Side-chain swaps in a minibinder against an IS110 family transposase

The target was an IS110 family transposase from Erysipelotrichales.

Target sequence: MEIVYPRSCGVDVHKSFIVAVICISESVKPKYIKKRFSTFNNQLIQFRDWLIENNCQNVCMESTGKYYIPVYNALEGHISNVVVANPKWVKAIKGEKDDNKDAKWIADLFKFGIVDPAISLKRISASSGIYPLSV

Starting binder, 84 residues: NEEEKEKLKREIYELYREIKELVKELLRRNSGNNLRGVSIVRELLPIAKQFVDRVKNANLSEEELETILKVIEKILRILERYRQ

Computed backbone of the complex, before any changes:
């Protein structure tokens, strides 16, 4: 199957905000929906709800360092496929830090399964004390 | 090293030539019964071209070139699935 994720979200993660793009490939031409969220908890919950509203269960994010962690945690248990991209892969595909299109680029590549993932989503229960393997 | 980088660039360029020829063949053979396939083929060529343009125009590390080569290889493999 050529399109692995017909609704594919790419996320460009910064210290205080994210840019998210959903690529919808259910028609002959893809459609793109773009939105920006701060990293306050209520905003990350709005990001999660926005994904659900748009029937998007496949998310790929990139981040330098650990800024992805709050975003990942907000999606855990609600979004079935959350991928954190390999930092080396991200560096190669983004090139210069110069455009608003990084999230779109990630979404485009993710929909074809071209991303080199670092982590696949697992359901993580806070009540059991189970946490992501490498914070 | 510069020798390994040039080898990686040549491999990327060679695969891109293969991608272009395959796309040309696939678009020529498809007469309209596979509109989704044609759309996917037309989406992947510009993606490959963007990476090749980066290889030509930027001073990339050996590691970055290796990553791009893997992406170009994946694009070619996806396109090969449409070959009859």
């Amino acid at each position: 199957m050529e399109i692995v994720y017909p609704r594919s979200c790419g996320v460009d993660v910064h210290k205080s905000f994210i840019v998210a793009v959903i690529c919808i490939s259910e028609s002959v031409k893809p459609k793109y929906i773009k939105k920006r969220f701060s990293t306050f908890n209520n905003q990350l919950i709005q990001f999660r709800d926005w994904l659900i509203e748009n029937n998007c269960q496949n998310v790929c994010m990139e981040s330098t360092g650990k800024y992805y962690i709050p975003v990942y945690n907000a999606l855990e248990g609600h979004i079935s496929n959350v991928v954190v991209a390999n930092p080396k892969w991200v560096k190669a595909i983004k090139g210069e830090k110069d455009d608003n299109k990084d999230a779109k680029w990630i979404a485009d590549l993710f929909k074809f399964g071209i991303v080199d993932p670092a982590i696949s989503l697992k359901r993580i229960s806070a009540s059991s004390g189970i946490y992501p393997l490498s914070v | 090293n510069e020798e390994e980088k040039e080898k990686l660039k040549r491999e990327i360029y060679e695969l891109y030539r293969e991608i272009k020829e395959l796309v040309k063949e696939l678009l020529r053979r498809n007469s309209g019964n596979n509109l989704r396939g044609v759309s996917i083929v037309r989406e992947l060529l510009p993606i490959a071209k963007q990476f090749v343009d980066r290889v030509k125009n930027a001073n990339l590390s050996e590691e970055e070139l290796e990553t791009i080569l893997k992406v170009i290889e994946k694009i070619l493999r996806i396109l090969e699935r449409y070959r009859q």

Every structure and binding outcome described here was predicted by computation, not measured.

The first design made the swap Val71→Ile in the binder's third helix, where valine rested against the target's Ile114. It ranked higher than the start and became the template, the best design so far and the basis for further swaps. Isoleucine kept that contact, and its extra carbon may have filled the space better. Elsewhere, binder Ile47 reached target Phe112, while binder Glu64 left target Ala92.

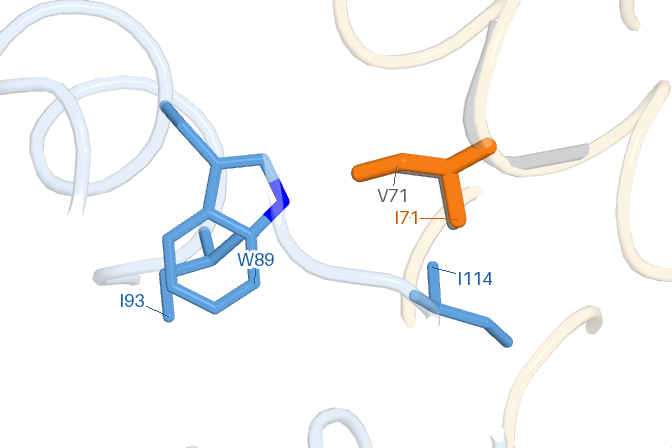
Val71→Ile, with the old side chain in gray, the new one in orange, and target Trp89, Ile93 and Ile114 in blue. Here and below, any dashes link polar atoms that lie close in one sampled model; only those that persist from model to model count as bonds in the text.

The second design combined Ser39→Leu in helix 2 with Glu64→Pro in helix 3. Serine had touched target Val28 and hydrogen-bonded to its backbone, and glutamate had lain against target Lys91. Predicted affinity decreased sharply. No reliable pose emerged, but either swap could have been responsible: a leucine side chain cannot make that hydrogen bond, and proline tends to disrupt helices.

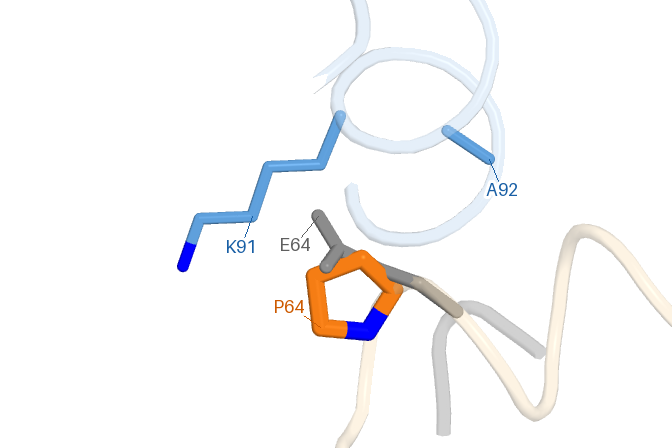
Glu64→Pro beside target Lys91 and Ala92.

Next came Ile47→Glu in helix 2 and Thr67→Val in helix 3. Isoleucine had contacted target Trp105 and Phe112, and threonine target Trp89 and Ala92. This design ranked far lower and could not be placed on the target with confidence. Burying a charge among aromatic rings was a plausible cause, though losing the threonine hydroxyl may also have mattered.

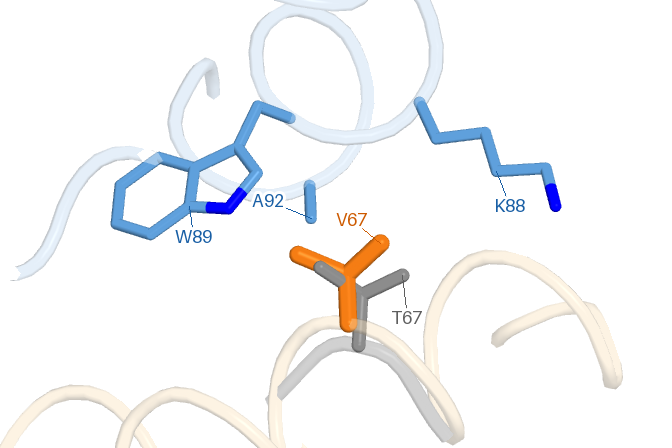
Thr67→Val with target Lys88, Trp89 and Ala92.

The fourth design paired Ile47→Met with Gln50→Arg, a turn apart on helix 2. Both old residues had touched target Trp105, and isoleucine also Phe112. The pair was computed to be favorable, and this design became the template. Methionine spanned target Trp105, Asp108, Leu109 and Phe112, while arginine stayed on Trp105. A long, flexible, nonpolar chain probably suited this broad patch, although the two swaps' contributions could not be separated.

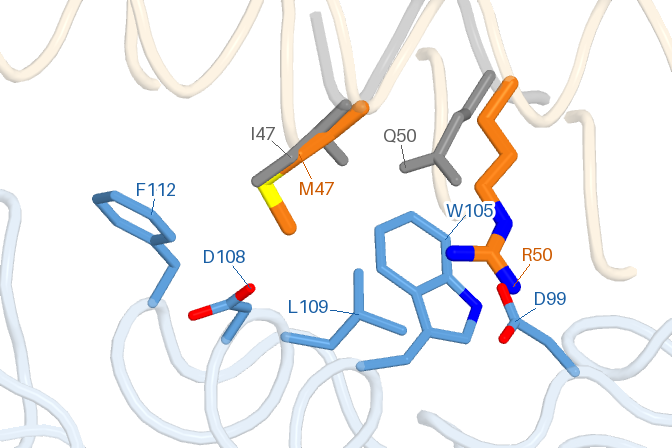
Ile47→Met and Gln50→Arg with target Asp99, Trp105, Asp108, Leu109 and Phe112.

Asn57→Lys in helix 2 and Lys70→Arg in helix 3 replaced two residues that had no consistent contact with the target. Predicted affinity was essentially unchanged, so the template stayed. Lys57 found no partner, whereas binder Arg70 and Lys74 both formed salt bridges with target Asp116. Such pairs may have added little because water competes well for charged groups.

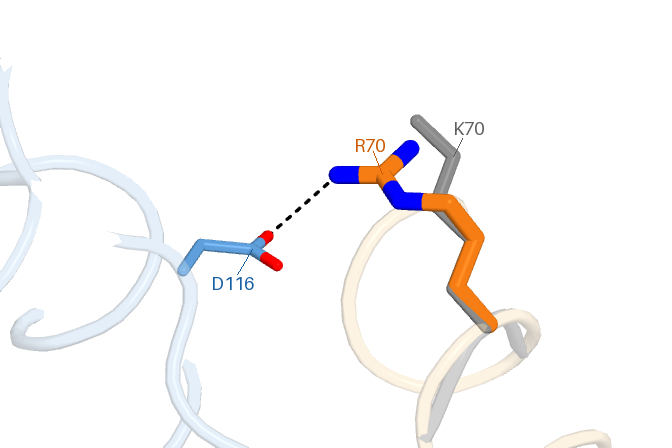
Lys70→Arg and target Asp116.

The sixth design carried Glu43→Arg and Glu64→Asp. On helix 2, Glu43 had lain against target Pro30 and Phe112 and formed a salt bridge with Lys111; binder Glu64 had touched target Lys91. The result was a much poorer predicted binder, with a shifted pose. Arginine still met Pro30 but put its positive charge near Lys111, suggesting repulsion where there had been attraction. A new salt bridge from Asp64 to target Lys91 did not rescue the design.

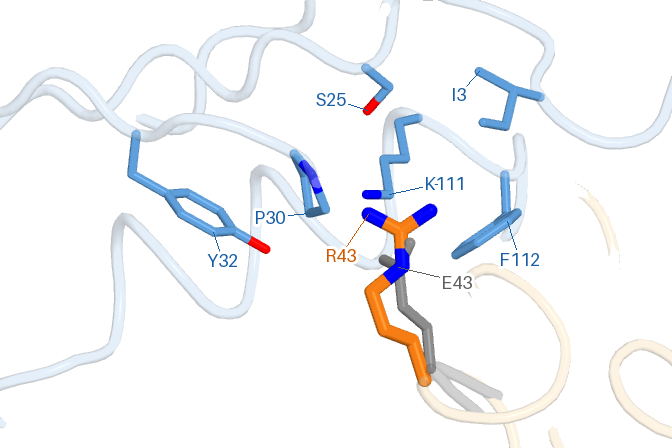
Glu43→Arg among target Ile3, Ser25, Pro30, Tyr32, Lys111 and Phe112.

Lys70→Arg was then made alone, again replacing a lysine without a lasting target partner. The design ranked about level with the template and was not kept. The salt bridge to target Asp116 returned, while binder Tyr82 lost its hydrogen bond to target Glu2. In both designs containing Arg70, an added contact had brought no clear gain.

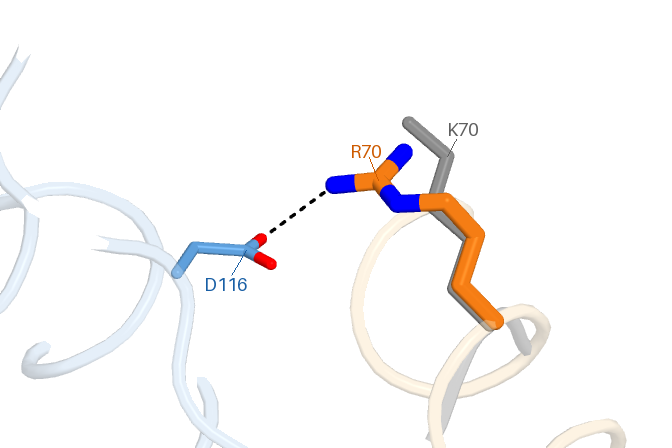
The single swap Lys70→Arg with target Asp116.

The eighth design joined Arg54→Met in helix 2 to Tyr82→Phe in helix 3. Arginine had hydrogen-bonded to the backbone of target Ala92 and Lys94, and tyrosine had both touched and hydrogen-bonded to target Glu2. By the model, binding became far less likely. Methionine leaned on Ala92 and phenylalanine on Glu2, without those hydrogen bonds, whose loss offered the simplest explanation. Binder Phe51 also parted from target Ile93, and binder Thr67 from target Ala92.

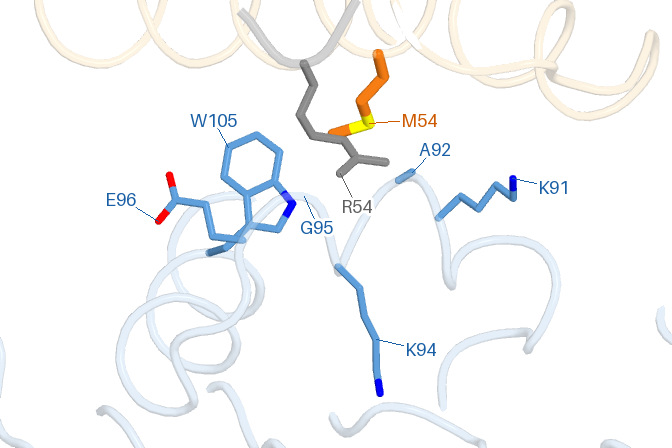
Arg54→Met with target Lys91, Ala92, Lys94, Gly95, Glu96 and Trp105.

Glu43→Trp and Met47→Asn followed. Glutamate had paired with target Lys111 and touched Pro30 and Phe112, while methionine had covered the target patch running from Trp105 to Phe112. The combination was computed to be strongly unfavorable, and it yielded no trustworthy pose. A bulky ring in place of the acid, a short polar amide facing nonpolar residues, or both could have spoiled the fit.

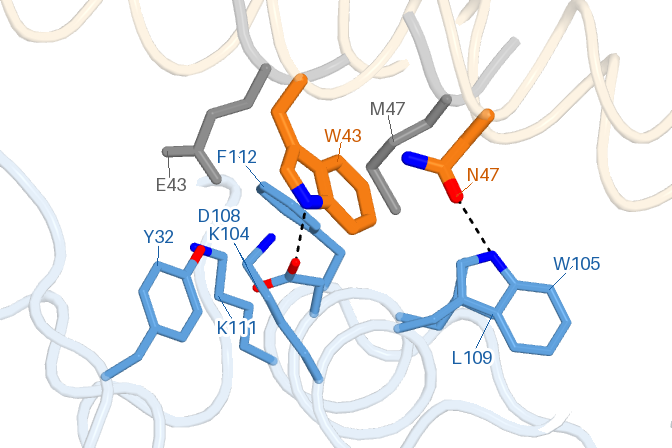
Glu43→Trp and Met47→Asn with target Tyr32, Trp105, Asp108, Leu109, Lys111 and Phe112.

The tenth design made Ala58→Gln in a binder loop, where alanine had no regular contact with the target. The ranking hardly moved, and the template was retained. Glutamine made no steady contact either, so the position probably lay too far from the interface to matter.

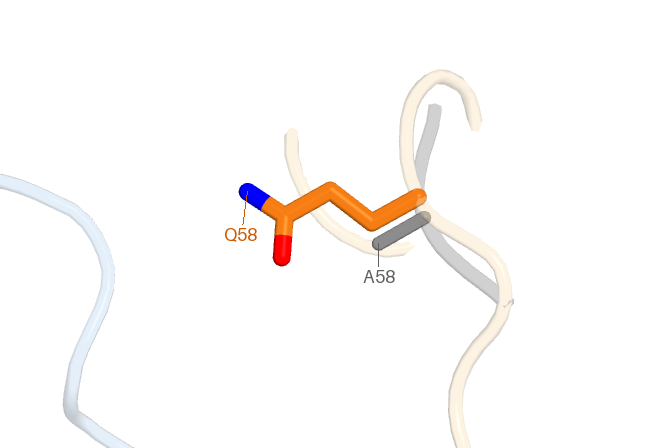
Ala58→Gln, with no target residue near enough to be drawn.

Phe51→Val in helix 2 was tried with Glu64→Met. Phenylalanine had nestled against target Ile93, Trp105 and Leu109, and glutamate against target Lys91. This was about as good a predicted binder as the template, which it did not replace. Valine reached only Trp105, while methionine touched Lys91 and Ala92. Either the large ring was dispensable, or gains elsewhere offset its loss.

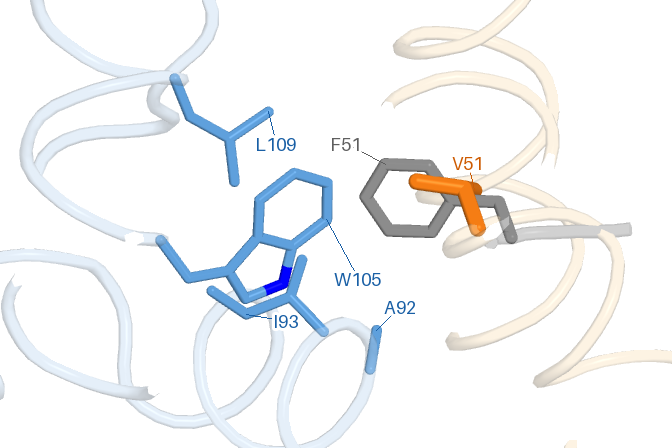
Phe51→Val facing target Ala92, Ile93, Trp105 and Leu109.

The twelfth design contained Glu43→Ile and, in helix 3, Arg81→Leu. Glutamate had engaged target Pro30, Lys111 and Phe112, whereas arginine had only grazed target Met1 and Glu2. Predicted affinity decreased greatly. Isoleucine lay against target Asp108 and Phe112, leucine met Glu2, and several other contacts disappeared, including that of binder Met47 with target Phe112. Loss of the Lys111 salt bridge was a likely cause shared by all three replacements of Glu43, though each came with a second swap.

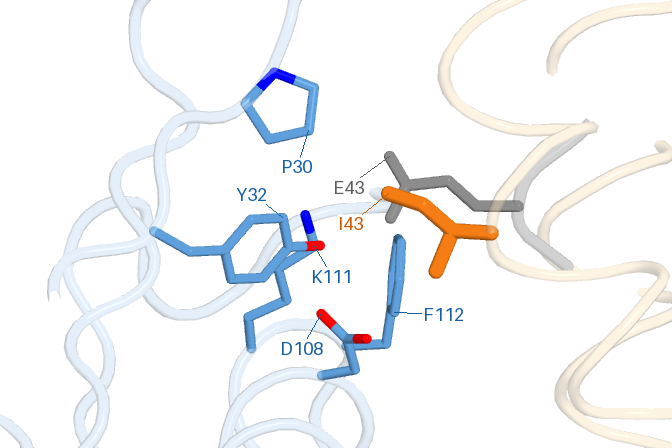
Glu43→Ile with target Pro30, Tyr32, Asp108, Lys111 and Phe112.

Arg50→Asn and Glu64→Tyr altered residues that had rested on target Trp105 and Lys91, respectively. The design ranked much lower. Yet asparagine still touched Trp105, and tyrosine contacted target Lys91 and Ala92 and hydrogen-bonded to the Lys91 backbone. These contacts did not explain the drop; losing arginine's length or charge was one possibility.

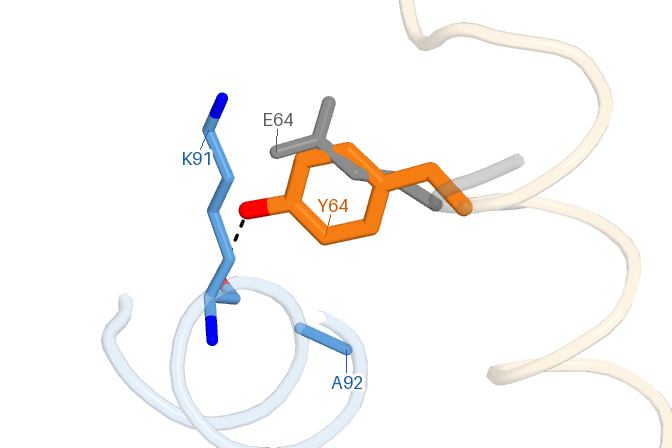
Glu64→Tyr next to target Lys91 and Ala92.

In the fourteenth design, the lone swap Arg54→Glu replaced the side chain that hydrogen-bonded to the backbone of target Ala92 and Lys94. It was computed to be highly unfavorable. Glutamate merely brushed Ala92. Backbone carbonyls need a hydrogen-bond donor, which arginine supplies and neither glutamate nor methionine does, so one explanation plausibly covered both swaps at this position.

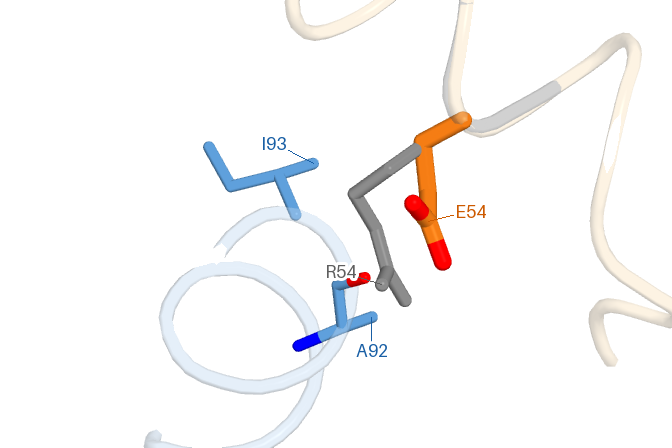
Arg54→Glu near target Ala92 and Ile93, with the old binder superimposed on the new pose.

Phe51→Leu was then combined with Tyr82→Phe. Phenylalanine had touched target Ile93, Trp105 and Leu109, and tyrosine had hydrogen-bonded to target Glu2. Predicted affinity increased, making this the new template. Leu51 kept target Ile93 and Trp105, and Phe82 rested on Glu2 without the hydrogen bond. Binder Glu64 and Ile71 gained contacts with target Ala92 and Trp89, respectively. The smaller leucine may have let the helices settle better, but neither swap was tested alone. The presence of Phe82 here also suggested that Arg54→Met had caused the eighth design's decline.

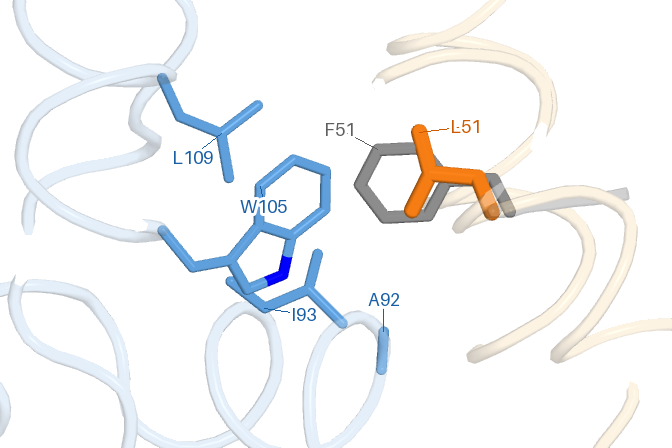
Phe51→Leu facing target Ala92, Ile93, Trp105 and Leu109.

The sixteenth design made Arg50→Leu. In the current template, arginine lay against target Trp105 and also formed a salt bridge with target Asp102. The swap gave a poorer predicted binder and was dropped. Leucine preserved the tryptophan contact but not the salt bridge, suggesting that packing was only part of arginine's contribution.

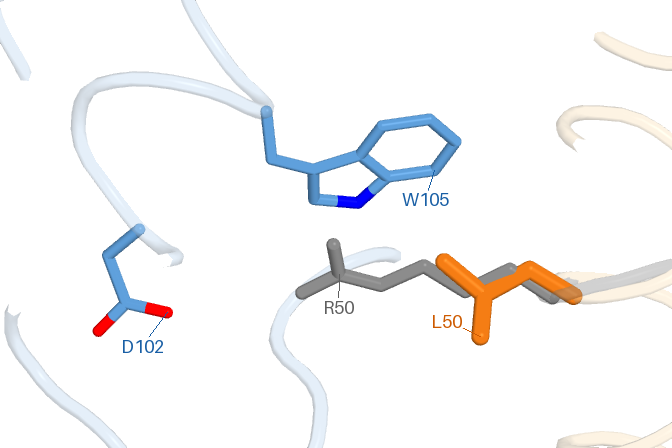
Arg50→Leu with target Asp102 and Trp105.

The best design overall was the fifteenth, which carried Ile47→Met, Gln50→Arg, Phe51→Leu, Val71→Ile and Tyr82→Phe. It ranked far higher than the start, and its interface was predicted with confidence.

Final binder sequence: NEEEKEKLKREIYELYREIKELVKELLRRNSGNNLRGVSIVRELLPMAKRLVDRVKNANLSEEELETILKIIEKILRILERFRQ

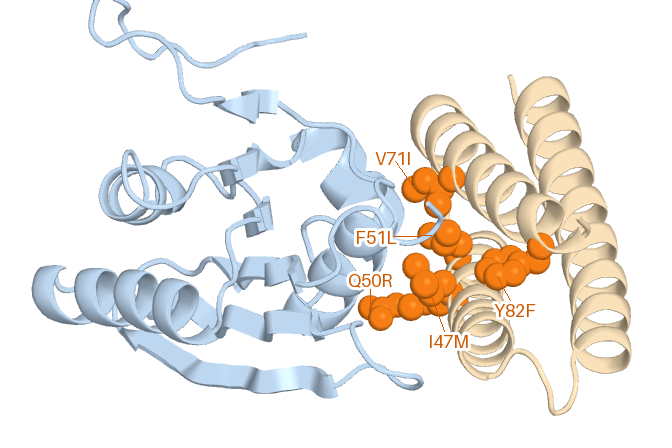
The final complex, with the target in pale blue, the binder in pale orange, and side chains that differ from the start as orange spheres.

The predictions favored a nonpolar core on binder helices 2 and 3. Methionine at 47 spread over target Trp105, Leu109 and Phe112, leucine at 51 met target Ile93 and Trp105, and isoleucine at 71 met target Trp89 and Ile114. Only the benefit at 71 was isolated. Around this core, they favored arginine at 54 to donate hydrogen bonds to the target backbone near Ala92, arginine at 50 to reach target Trp105 and Asp102, and probably glutamate at 43 opposite target Lys111. Position 82 did not need a hydroxyl, and swaps at 57, 58 and 70 offered little.

The model most directly disfavored an acid at binder position 54 and, less strongly, leucine at 50. Paired swaps also argued, with less certainty, against removing the acid at 43, putting a charged or short polar residue at 47, giving up serine at 39, or placing proline in helix 3.